The target was a chromo domain-containing protein from Planctomycetota.

Target sequence: MPAKRTKLASGARVRIKPGTKIPEVPDVCADDWTGVVVEAKGRAANLQYIIEWDDETEARMPQEFIQECEQAGLFYKMACLPHTEVEAIS

Starting nanobody, numbered sequentially rather than by an antibody scheme: EVQLVESGGGLVQPGRSLTLSCAASGFTIKNQPMGWYRQAPGKQRELVAAIAEFSTKYADSVKGRFTISRDNAKNSIYLQMNSLRPEDTALYYCAALREFGSPLEYWGQGTQVTVSS

All structures and binding effects described here were predicted by computation, and none was measured.

The first mutant changed the binder's alanine 52 to valine, in CDR2, and was predicted to destabilize the complex relative to the starting design, which remained the reference. Ala52 had rested against target Phe75. With valine there, the binder could not be placed reliably, so there were no new contacts to inspect. A branched side chain may simply have needed more room than was available.

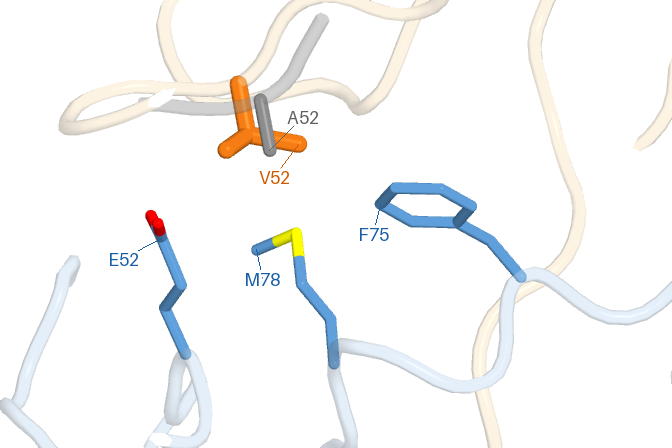
Alanine 52 to valine near target Glu52, Phe75 and Met78, with the old side chain in gray, the new one in orange and target residues in blue. Throughout, dashed lines are the polar contacts of just the one model drawn; the description keeps to bonds found in a majority of the models.

Two CDR1 changes, asparagine 31 to phenylalanine and proline 33 to serine, were together predicted to destabilize the complex. Asn31 had touched target Val38 and hydrogen-bonded to Glu39, while Pro33 lay against target Phe75 and Met78. The mutant's binding geometry was uncertain. Phenylalanine cannot supply that side-chain hydrogen bond, and serine offers less nonpolar surface than proline, so either could have been responsible.

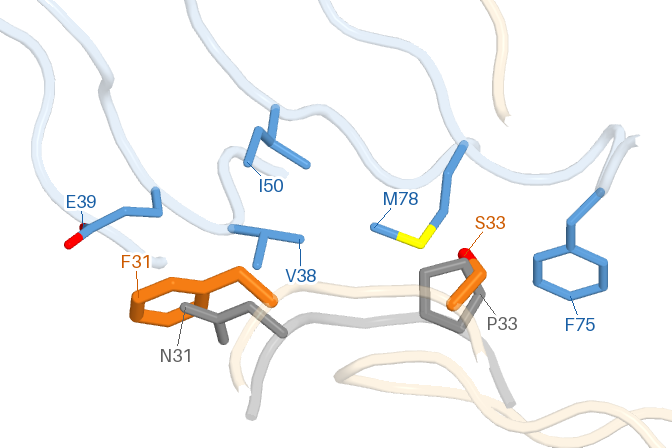
Asparagine 31 to phenylalanine and proline 33 to serine, with target Val38, Glu39, Phe75 and Met78.

Changing glutamate 53 to proline in CDR2 was predicted to stabilize the complex, and this mutant became the reference. Glu53 had contacted target Val38 and made a backbone hydrogen bond to target Glu52. Proline gave up that bond but kept Val38 and also reached target Met78. Its compact ring probably suited these hydrophobic neighbors, and removing a negative charge near an acidic target residue may have helped.

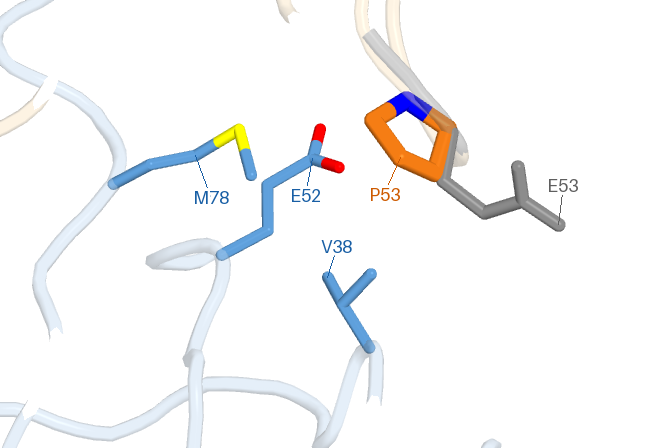
Glutamate 53 to proline, with target Val38, Glu52 and Met78.

For phenylalanine 54 to leucine in CDR2, combined with leucine 97 to histidine in CDR3, the prediction was a destabilized complex. Leu54 retained target Val36 and Glu52 but no longer reached Val38. His97 touched target Leu74 in place of Gly73 and Phe75. Framework residues Tyr37 and Arg45 also lost hydrogen bonds to the target backbone. Poorer coverage of hydrophobic surface was a plausible cause, although the two changes could not be separated.

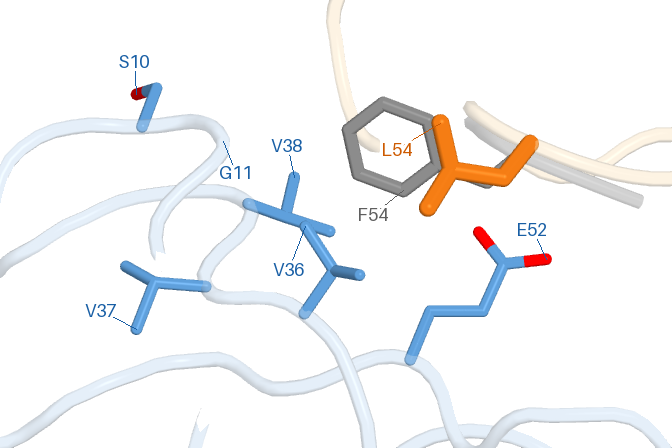
Phenylalanine 54 to leucine, with target Val36, Val38 and Glu52.

The change of alanine 52 to lysine was predicted to destabilize the complex severely. Where alanine's methyl group had met target Phe75, there was now a long, charged side chain, and no dependable binding arrangement emerged. Together with the valine result, this suggested a cramped site with little tolerance for anything larger than alanine.

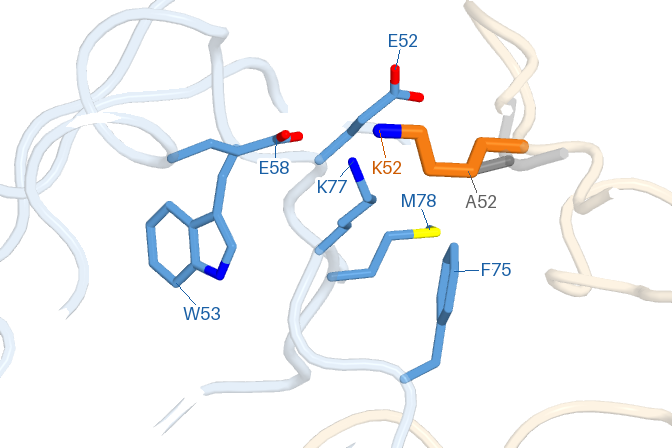
Alanine 52 to lysine, with target Glu52, Phe75, Lys77 and Met78.

A large destabilization was predicted when the CDR2 change was serine 55 to arginine. Serine had hydrogen-bonded to target Glu52 through both backbone and side chain. Arginine kept the backbone bond and formed a salt bridge with target Asp55, but lost the side-chain bond and brought its positive charge close to target Lys77. The new salt bridge apparently did not repay those costs; a charged group has to suit all its neighbors.

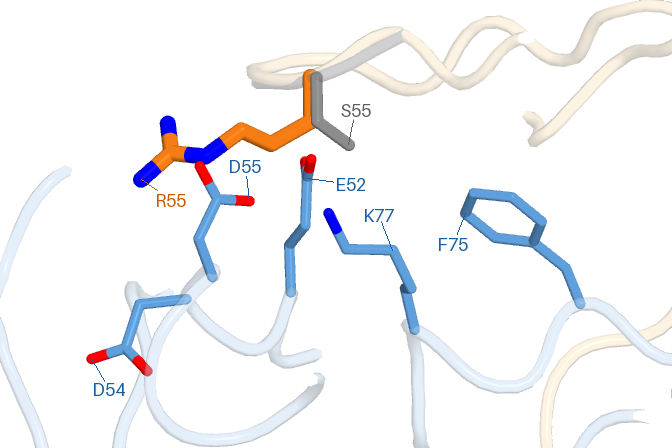
Serine 55 to arginine, with target Glu52, Asp55 and Lys77.

In CDR3, changing arginine 98 to glutamine left the predicted stability essentially unchanged, and the reference kept arginine. Both residues leaned on target Leu74 and made backbone-to-backbone hydrogen bonds with target Gly73 and Phe75. Such bonds do not directly involve the side chain, which may explain why another long, flexible residue could stand in.

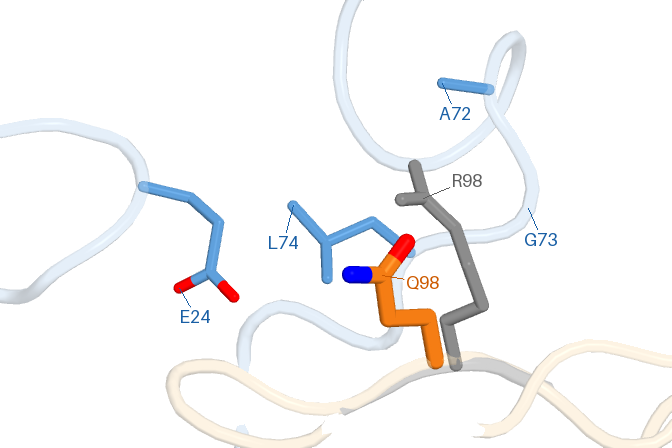
Arginine 98 to glutamine, with target Glu24, Gly73 and Leu74.

The mutant carrying alanine 52 to glycine and leucine 97 to isoleucine was predicted to destabilize the complex. Without its methyl group, residue 52 only grazed target Phe75 and Glu52. Ile97 kept target Gly73 and Phe75 and added Leu74, while the hydrogen bonds from binder Tyr37 and Arg45 disappeared. A gap beside Phe75 was one possible explanation, but this pair alone could not establish it.

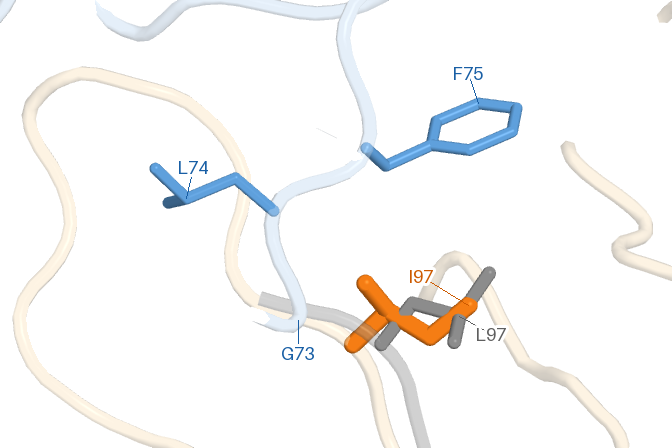
Leucine 97 to isoleucine, with target Gly73, Leu74 and Phe75.

Pairing asparagine 31 to histidine with leucine 97 to aspartate was predicted to destabilize the complex greatly. In the reference, Asn31 engaged target Val38 and Glu39, and Leu97 covered target Gly73 and Phe75. The mutant gave no trustworthy interface to compare. Burying aspartate's charge against an aromatic ring would probably be costly, though histidine could also have contributed.

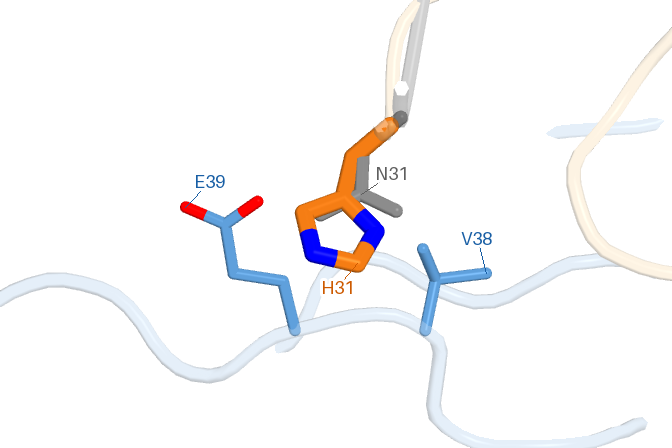
Asparagine 31 to histidine, with target Val38 and Glu39.

With lysine 57 to phenylalanine in CDR2 and phenylalanine 100 to tyrosine in CDR3, the complex was predicted to be strongly destabilized. Lys57 had formed a salt bridge with target Glu70 and a hydrogen bond with Tyr76; phenylalanine merely brushed Tyr76. Phe100 had occupied a largely hydrophobic target pocket including Ile22, Val25, Phe65, Cys69 and Leu74. Tyrosine gained hydrogen bonds to target Trp53 and Cys80 but lost Val25, Cys69 and Tyr76. The missing salt bridge, the altered pocket fit or both could have accounted for the result.

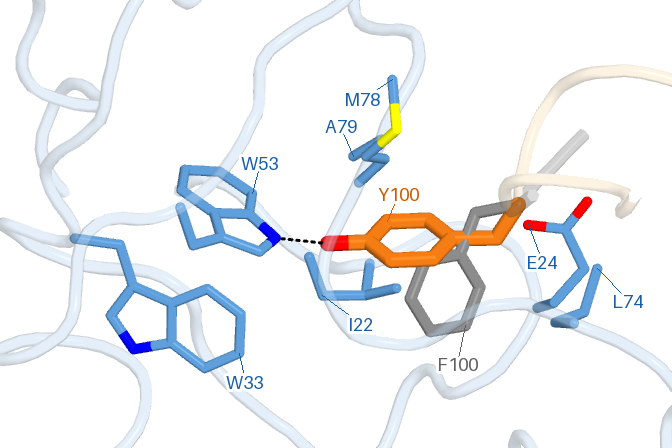
Phenylalanine 100 to tyrosine, with target Ile22, Trp53, Leu74 and Ala79.

Serine 55 to threonine and leucine 97 to isoleucine were jointly predicted to stabilize the complex, and both joined Pro53 in the reference. Thr55 preserved the hydrogen bonds to target Glu52 and added one to target Lys77. Ile97 traded target Gly73 for Leu74 while staying on Phe75. Neither change was tested alone, so neither could claim the gain. The Tyr37 and Arg45 framework bonds vanished here too, suggesting that they were dispensable and that glycine 52 was the likelier liability in the earlier Ile97 mutant.

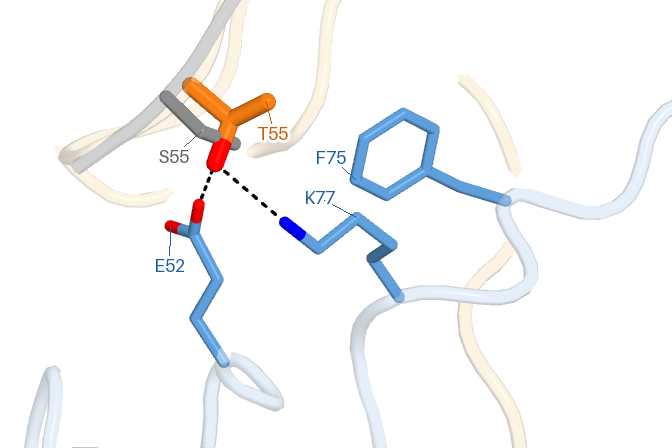
Serine 55 to threonine, with target Glu52, Phe75 and Lys77.

Changing phenylalanine 54 to histidine along with glycine 101 to lysine, in CDR3, was predicted to destabilize the complex markedly. Like leucine before it, His54 lost target Val38. Lys101 kept the backbone hydrogen bond to target Glu24 and touched Cys80, but neighboring Phe100 lost its backbone bond to target Met78. The mutant may therefore have suffered in both loops.

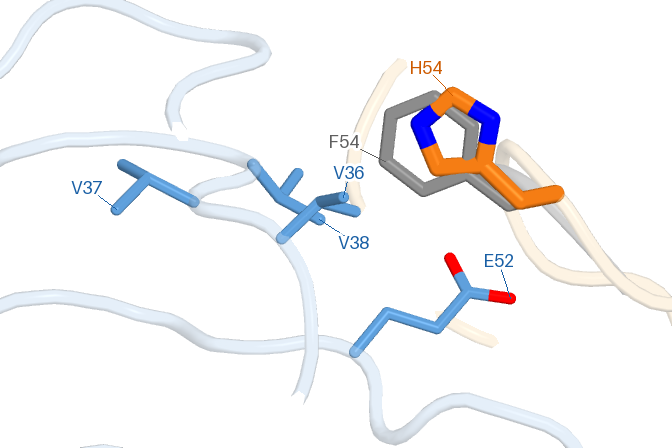
Phenylalanine 54 to histidine, with target Val36, Val38 and Glu52.

On its own, arginine 98 to histidine produced a large predicted destabilization. In the current reference, Arg98 made a salt bridge with target Glu24 in addition to its Leu74 contact and backbone bonds. The histidine mutant could not be positioned with confidence. Because uncharged glutamine had been tolerated earlier, lost charge seemed an incomplete explanation; the shorter, stiffer ring may have fitted poorly.

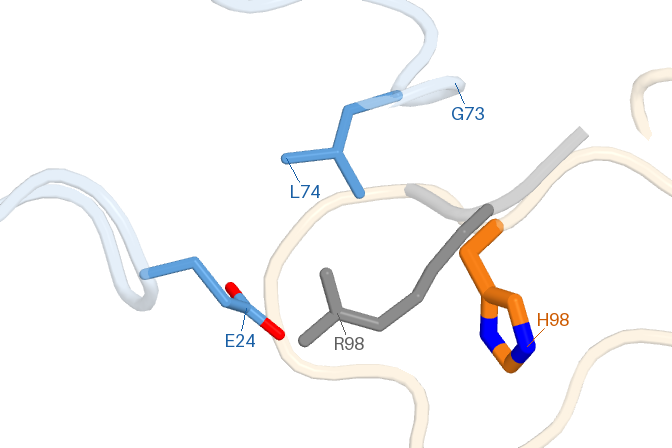
Arginine 98 to histidine, with target Glu24, Gly73 and Leu74.

The single change of glycine 101 to isoleucine was predicted to destabilize the complex sharply. Isoleucine reached target Cys80 but lost glycine's backbone hydrogen bond to target Glu24. Although binder Arg98 gained a bond to target Ala72, binder Ile97 and Leu47 lost touch with target Leu74 and Glu70, respectively. These scattered effects suggested that glycine allowed a loop shape that a bulky residue disturbed.

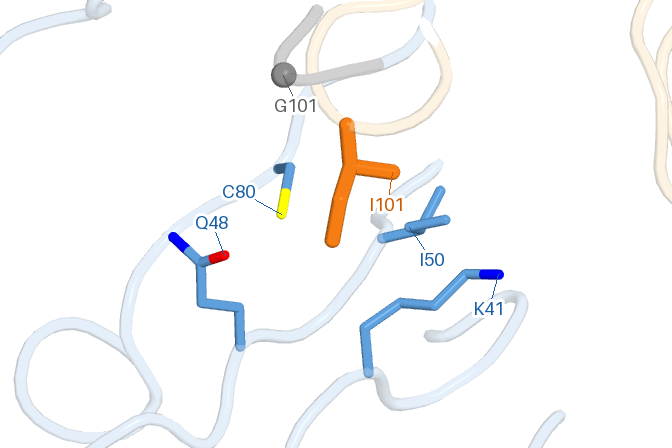
Glycine 101 to isoleucine, with the old binder overlaid on the new pose near target Lys41, Gln48, Ile50 and Cys80.

The prediction for proline 53 to phenylalanine was a greatly destabilized complex. Proline had nestled against target Val38 and Met78, whereas the mutant had no reliably defined contacts. Hydrophobicity alone was apparently not enough at this position, and proline's small size or constrained backbone probably mattered.

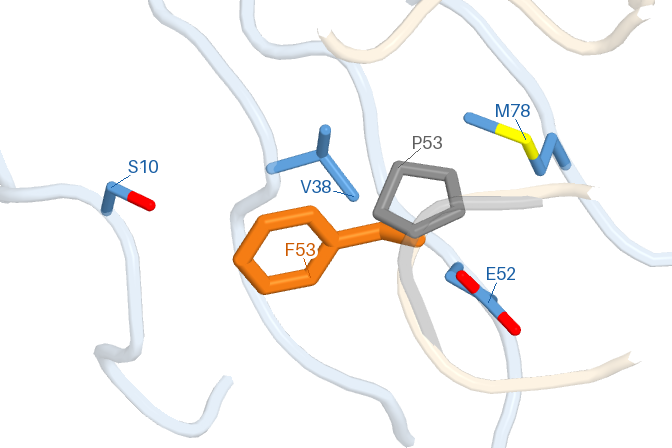
Proline 53 to phenylalanine, with target Val38, Glu52 and Met78.

Changing glutamate 99 to phenylalanine in CDR3 was predicted to stabilize the complex, making this mutant the reference. Glutamate had touched only target Met78; the aromatic ring also reached Ile50, Phe75 and Ala79. Binder Arg98 lost its salt bridge to target Glu24 and its backbone bond to Gly73, while gaining a hydrogen bond to the Ala72 backbone. Covering a hydrophobic patch with a nonpolar ring instead of a carboxylate likely outweighed those losses.

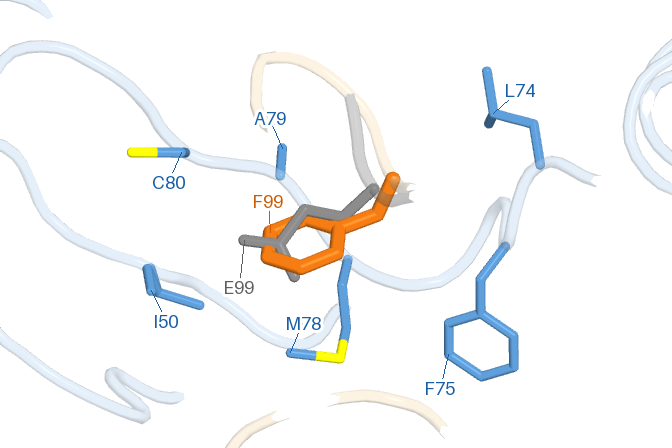
Glutamate 99 to phenylalanine, with target Ile50, Phe75, Met78 and Ala79.

Together, arginine 98 to aspartate and glycine 101 to tyrosine were predicted to destabilize the complex severely. Asp98 kept the backbone bond with target Phe75 but lost Ala72 and Leu74. Tyr101 lay against target Pro23, Cys80 and Leu81, without the bond to Glu24. Between them, Phe99 and Phe100 lost target Phe75 and Tyr76, respectively. Either change may have unsettled the loop.

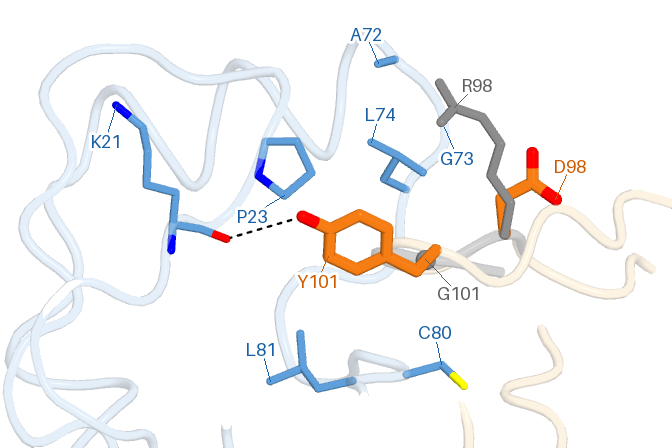
Arginine 98 to aspartate and glycine 101 to tyrosine, with target Pro23, Ala72, Leu74, Cys80 and Leu81.

The best design carried glutamate 53 to proline, serine 55 to threonine, leucine 97 to isoleucine and glutamate 99 to phenylalanine. It was predicted to form a far more stable complex than the starting nanobody, with a confidently modelled interface.

Final sequence: EVQLVESGGGLVQPGRSLTLSCAASGFTIKNQPMGWYRQAPGKQRELVAAIAPFTTKYADSVKGRFTISRDNAKNSIYLQMNSLRPEDTALYYCAAIRFFGSPLEYWGQGTQVTVSS

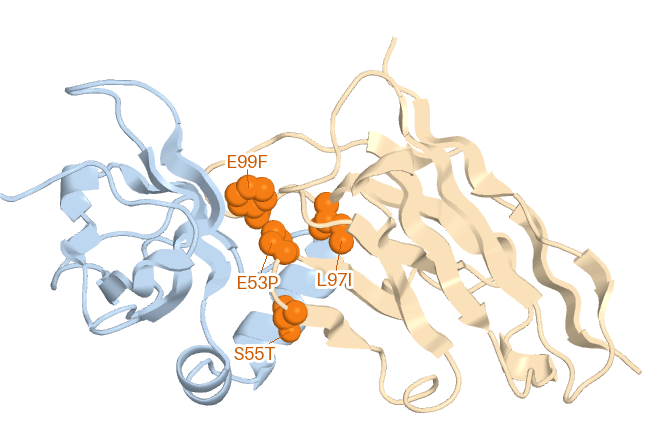
The final complex, with the target in pale blue, the binder in pale orange and side chains that differ from the start as orange spheres.

Overall, the predictions favored a binder that covered the target's hydrophobic surface around Leu74, Phe75 and Met78. In CDR3, that meant an aliphatic residue at 97, phenylalanine at 99 and phenylalanine in the pocket at 100, supported by backbone hydrogen bonds, a long flexible residue at 98 and glycine at 101. In CDR2, they favored alanine at 52, compact proline at 53, phenylalanine at 54 across target Val36 and Val38, and a small hydroxyl-bearing residue at 55. Binder Asn31, Pro33 and Lys57, the last paired with target Glu58 in the final model, also contributed contacts, though they were varied only alongside other positions, as were Phe54 and Phe100.

The predictions disfavored bulk at binder positions 52, 53 and 101, histidine at 98, arginine at 55 beside target Lys77, and combinations that put polar groups on the hydrophobic contacts. An added contact tended not to pay when it disturbed the close fit around it.